Engineer: Which surface of this DUF3107 domain-containing protein does the minibinder cover?

The target is: MDIRIGMINSGRELTFSSDETADAIAKKVDNALSGDGASLSLTDSKGATYIVPTAALAYVEIGTEEARRVGFVA

The starting binder is: QEIVFDVDDRDDVATIGGRRIDLPPALEYVFDVSDEDLLRVRVGGRTFLINLRRFRRSNDRQMIRRLIRRIREMMDEARRALRAARQQ

The two are predicted to dock like this:
């Protein structure tokens, strides 16, 4: 899945690919927000780790690659 | 300044700071807020997680405009994908 992270007072987004599900990432974000002085830590599909302080975290977008997974609706 | 998120899924509309965003009909979407003020928006296999605590109190107008633009793009992409699937 393609991940985009929007940060407060930054014109740049952090982007990478992740093998985690949207629910798993949402749980990690929720847990990070509950901690005192916590940061969000996510790992990309190649094992690299990205650390974002929760104070700087505005949003996380989790998407499929280039709409390849959209072909029909049941 | 505080930006308000309001969603009426019966009318398929979200409102952000008084601005209306039409939600795609016939798609599964979820708007859910955790105890930590994390808003989850899910449409068409895409998920957007918004830190409402920081978003509501942010005066970073560029970040807010970027967020609204991304949400609108996600909705438009979902509409296009639905149309393409129905034409096949």

Analyst: It covers a sheet edge and both flanks. Binder residues 47 to 51 pair with target strand A58 to I62. On one side lies the target helix bearing V29, D30 and L33; on the other, a binder helix crosses target Y59. None of these binders has been made or assayed; structures and outcomes alike are computed.

Engineer: Does S34Y... in full, S34->Y/F48->H/L49->W, bind less or more avidly than the start?

Analyst: Far less avidly, by prediction, with no reliable placement. Binder L49 originally nestles among target I25, A26, V29, V60 and I62. Tryptophan may overfill that space, though the other substitutions could contribute.

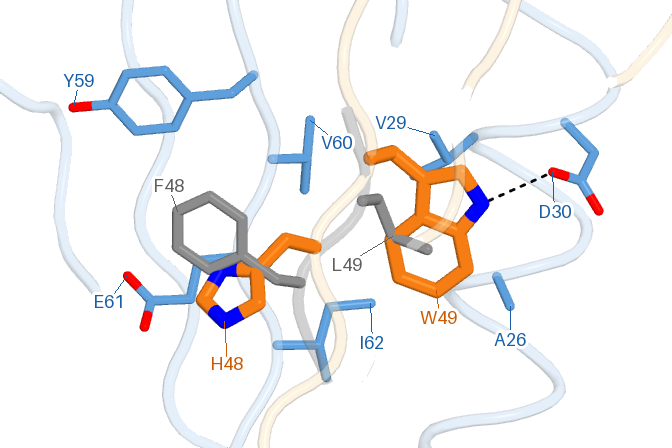
L49->W and F48->H near target V29, Y59, V60 and I62, with old side chains gray, new ones orange and target residues blue. Each close-up shows one of several predicted models, with close polar atoms joined by dashes; some don't hold up in repeat predictions, and the text doesn't count them.

Engineer: Is binding stronger or weaker with E36->L/L38->A/F48->H?

Analyst: Much weaker in the model, which finds no convincing arrangement. Alanine probably cannot replace binder L38 against target V29, D30 and L33. Both mutants also put polar histidine beside target Y59, another suspect.

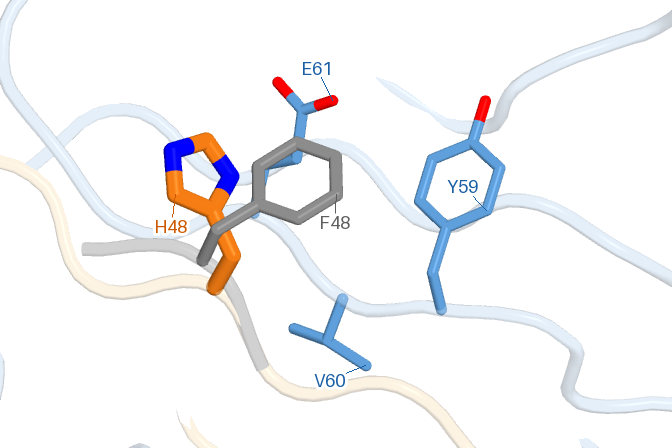
F48->H beside target Y59, V60 and E61.

Engineer: Would A81->V hurt the binder's grip?

Analyst: Yes, it is expected to weaken it. The alanine rests against target V70, while valine finds no lasting partner. A branched side chain may suit this helical spot poorly.

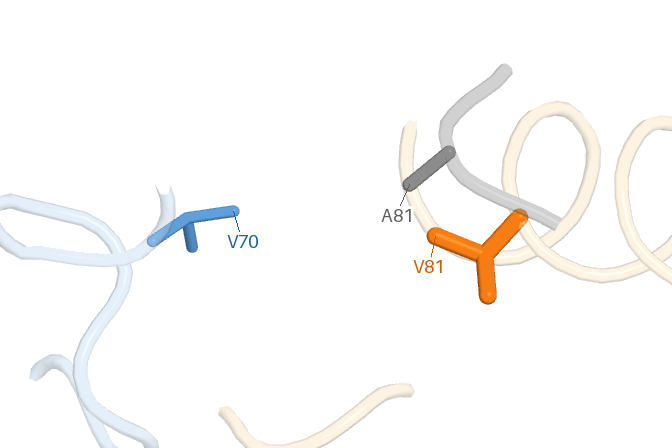
A81->V with target V70.

Engineer: Does A85->Y hurt or help?

Analyst: It hurts predicted binding. Neither residue, near the binder's end, steadily touches the target, so contacts offer no explanation.

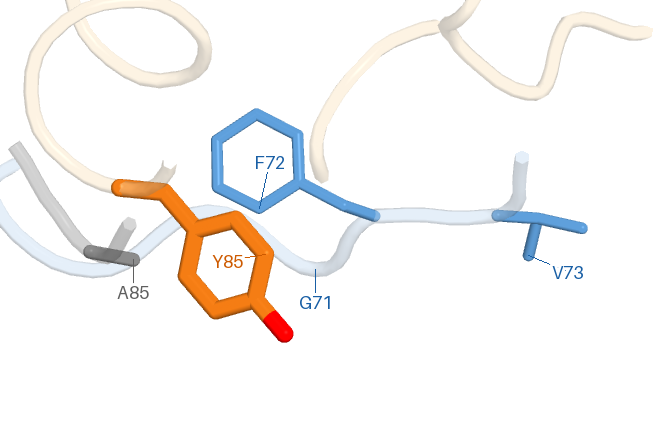
A85->Y with target G71, F72 and V73.

Engineer: Before I order F48->I/S58->T/Q62->R, does it hurt binding?

Analyst: No, it is predicted to help, and becomes the baseline for subsequent mutants. Isoleucine keeps the packing on target E61 but leaves Y59. Threonine, like serine, grazes target I8, and binder position 62 stays unengaged. These contacts don't identify the source of the gain.

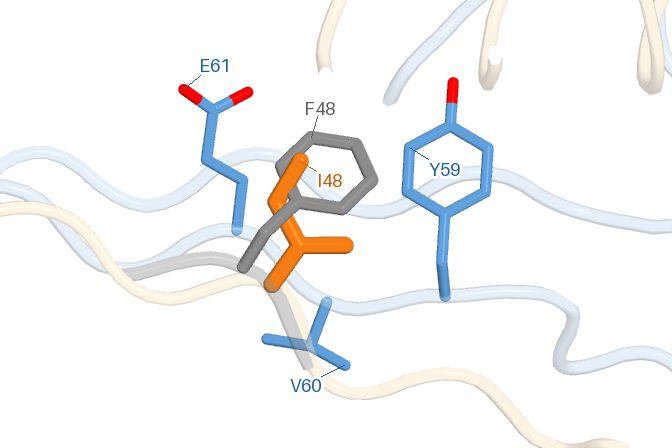
F48->I beside target Y59, V60 and E61.

Engineer: Does binding rise after S34->I?

Analyst: Yes, computed binding rises, and the baseline takes this substitution. Serine only brushes target D30, whereas isoleucine packs against it, plausibly through greater reach and nonpolar surface. Binder R54 and R66 also gain hydrogen bonds to the target's A55 backbone and Y59, respectively.

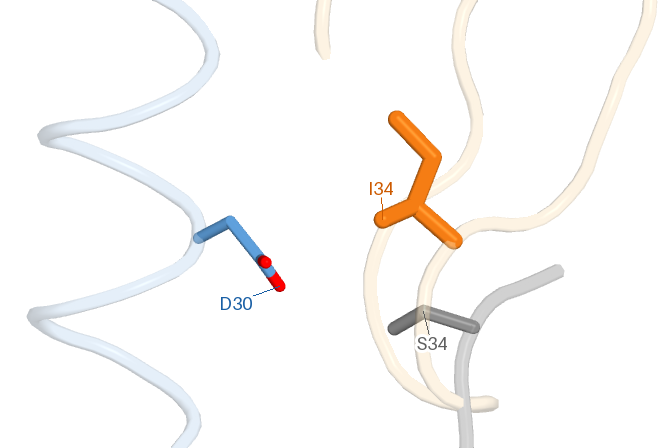
S34->I beside target D30.

Engineer: Does I34->E/L49->A/I50->M bind less or more avidly than the baseline?

Analyst: Far less avidly, the model says. Binder A49 keeps its backbone bond to target V60 but loses leucine's packing on A26, V29, V60 and I62, probably leaving a cavity. Glutamate loses contact with target D30, perhaps repelled. Methionine's new packing on target Y59 does not compensate.

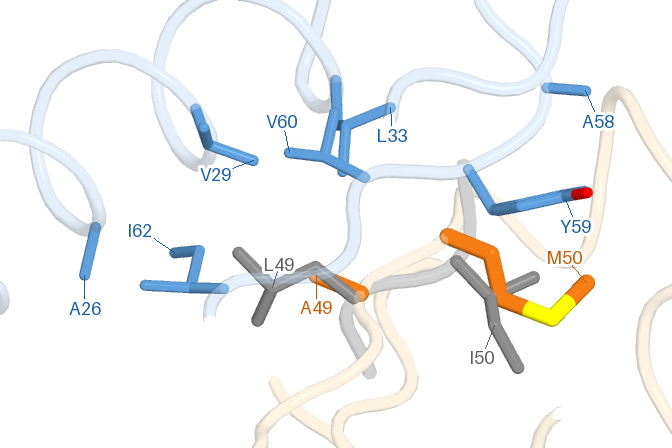
L49->A and I50->M with target A26, V29, Y59, V60 and I62.

Engineer: Stronger or weaker for I34->Y/D60->H/R70->Y?

Analyst: Much weaker by prediction, without a trustworthy complex. In the baseline, binder I34 meets target D30, binder D60 bonds to the target's N9 backbone, and binder R70 forms a salt bridge with target E61. Disturbing any of these could be responsible.

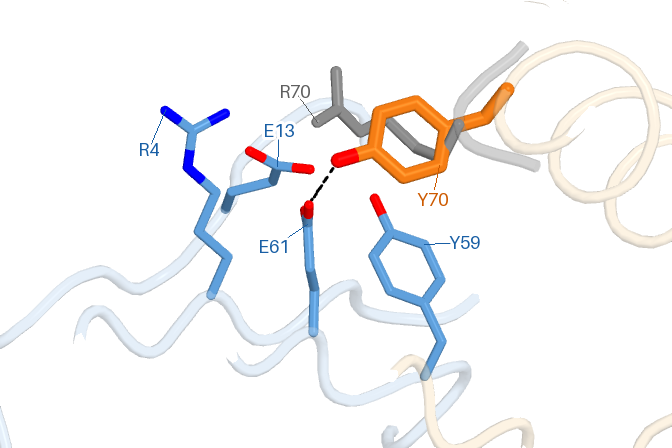
R70->Y with target R4, E13, Y59 and E61.

Engineer: Would I50->N loosen the grip?

Analyst: Yes, severely, in the model. Both residues merely skim target A58 and Y59, yet binder D60 loses its bond to target N9, and binder M63 leaves target Y59. I infer that a nonpolar side chain here supports the binder's own fold.

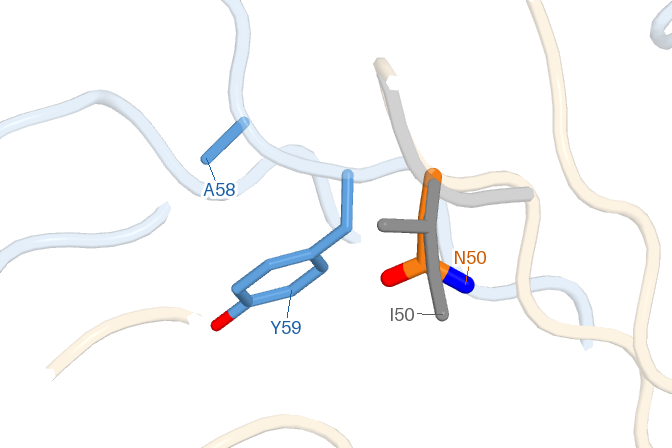
I50->N near target A58 and Y59.

Engineer: Say whether R54->A/R66->Q hurts or helps.

Analyst: It helps predicted binding and joins the baseline. Alanine still touches target I8 but releases A55. Glutamine trades a salt bridge with target E13 for a hydrogen bond, keeping the bond to Y59 and losing that to S10. Binder F55 and M63 gain packing on target A58 and M7, respectively, so shorter side chains may let the helices settle closer.

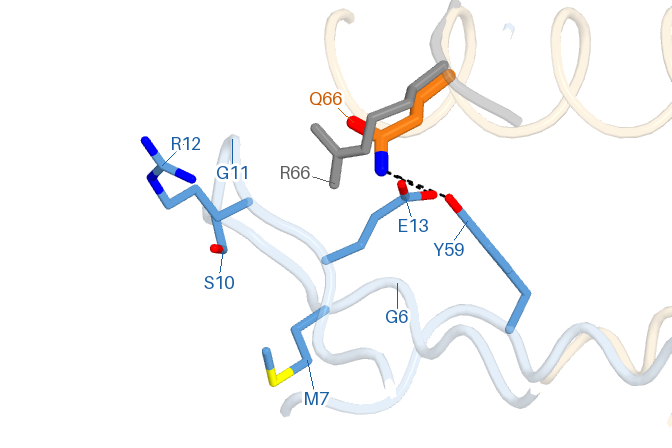
R66->Q with target S10, E13 and Y59.

Engineer: Before G45->A goes on the order sheet, does it hurt?

Analyst: Yes, modelled binding suffers. Glycine hardly reaches target T64, while alanine adds packing and a backbone hydrogen bond there. Those gains don't explain the decline; perhaps the binder loop needs glycine's flexibility.

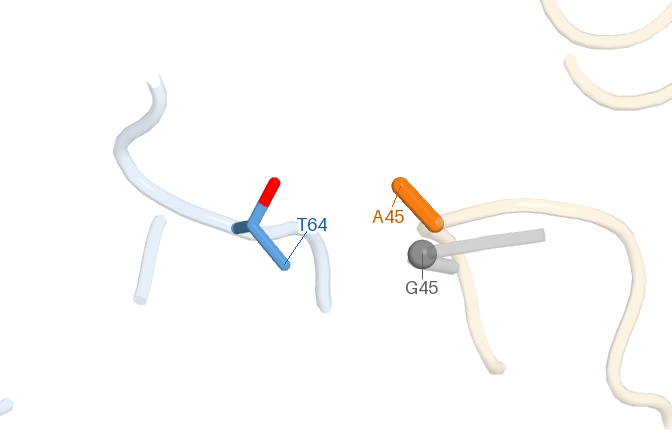
G45->A beside target T64.

Engineer: Does binding rise after D37->A/L38->R/G45->Y?

Analyst: No, it is predicted to fall, and the binder shifts. Arginine forms a salt bridge with target D30 but gives up leucine's packing on V29. Tyrosine reaches target T64 and E66, while binder position 37 stays marginal. The additions seemingly cannot repay poorer packing along the target helix.

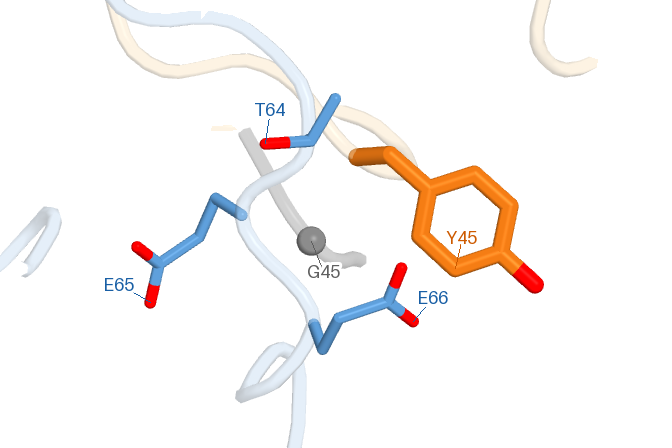
G45->Y with target T64, E65 and E66.

Engineer: Is D35->Q/G45->A less or more avid than the baseline?

Analyst: Less avid, as computed. Glutamine replaces a like-charge encounter with target D30 by a hydrogen bond, but binder I34 loses its packing there. Alanine makes little contact this time. Since G45->A is unfavorable alone, glutamine's own effect is unclear.

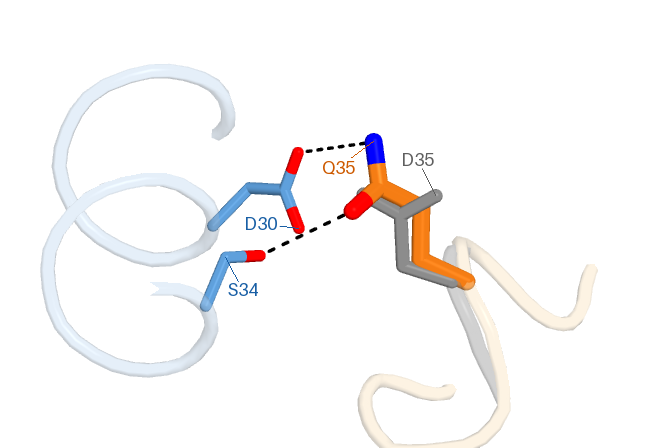
D35->Q near target D30 and S34.

Engineer: Which word fits M75->R, stronger or weaker?

Analyst: Weaker, by prediction. Neither side chain holds the target, but binder I34 slips from target D30 and binder L49 from target I25. The charge may act indirectly by unsettling the binder's helix packing.

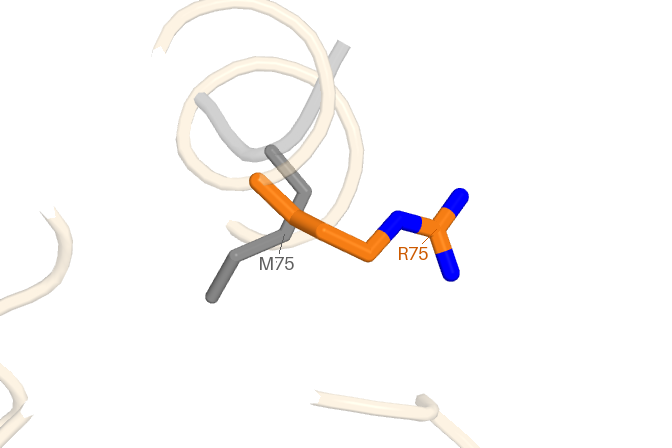
M75->R, with no target residue near enough to draw.

Engineer: Would L23->I/F55->L/M75->R hurt the grip?

Analyst: Yes, weaker binding is expected. Leucine loses phenylalanine's contact with target A58, and the other two positions remain off the interface. M75->R already carries a penalty, so the ring's share is uncertain.

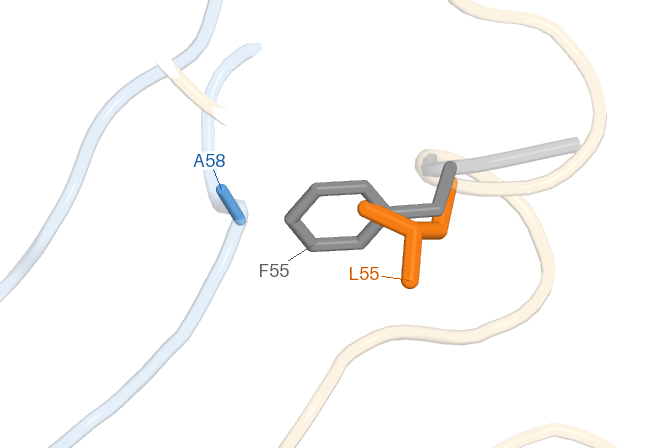
F55->L near target A58.

Engineer: Does R40->Q/F55->L/L82->A help or hurt?

Analyst: It hurts modelled binding. Binder position 55 again leaves target A58, and binder M63 again leaves target M7, suggesting the ring organizes this patch. The cause isn't isolated, though binder positions 40 and 82 have little or no contact either way.

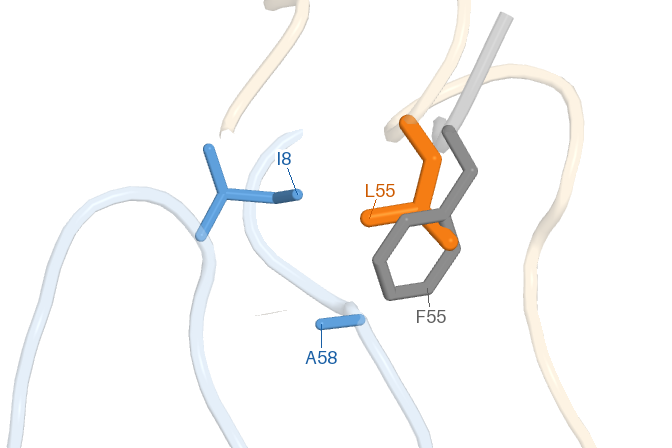
F55->L with target I8 and A58.

Engineer: Before ordering D35->Q/M63->A, should I expect it to hurt?

Analyst: Yes, predicted binding suffers greatly. Methionine spans target G6, M7, A58 and Y59, whereas alanine reaches only I8. Glutamine again bonds to target D30. Emptying the methionine's space is the likelier cause, though the substitutions are not separated.

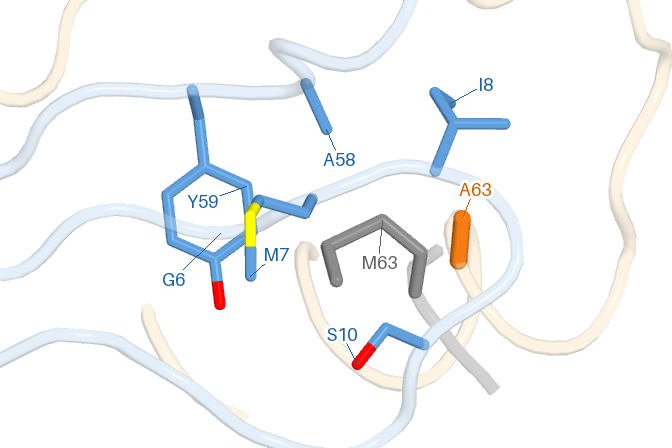
M63->A with target G6, M7, I8, A58 and Y59.

Engineer: Which design comes out best overall?

Analyst: The one carrying S34->I/F48->I/R54->A/S58->T/Q62->R/R66->Q, predicted to bind far better than the start: QEIVFDVDDRDDVATIGGRRIDLPPALEYVFDVIDEDLLRVRVGGRTILINLRAFRRTNDRRMIRQLIRRIREMMDEARRALRAARQQ

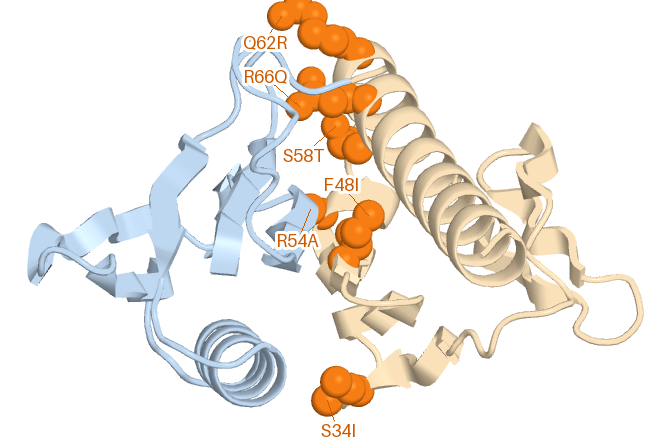
The final complex, with the target pale blue, the binder pale orange and changed side chains as orange spheres.

Engineer: What does this target want from a binder?

Analyst: The predictions favor backbone pairing through binder T47, L49 and N51, with aliphatic side chains at 34, 38 and 49 against the target helix. Across the sheet, they favor bulky nonpolar F55 and M63 on the binder over target A58, edged by polar links from binder D60, Q66 and R70 to target N9, E13 and E61, respectively. Binder I48, A54 and Q66 are supported only in combinations.

They also favor keeping the binder's G45, I50, M75, A81 and A85, despite little direct contact. Avoid making position 50 polar, and be wary of shrinking 38, 49 or 63, enlarging 49, or buying a hydrogen bond or salt bridge at the cost of nonpolar packing.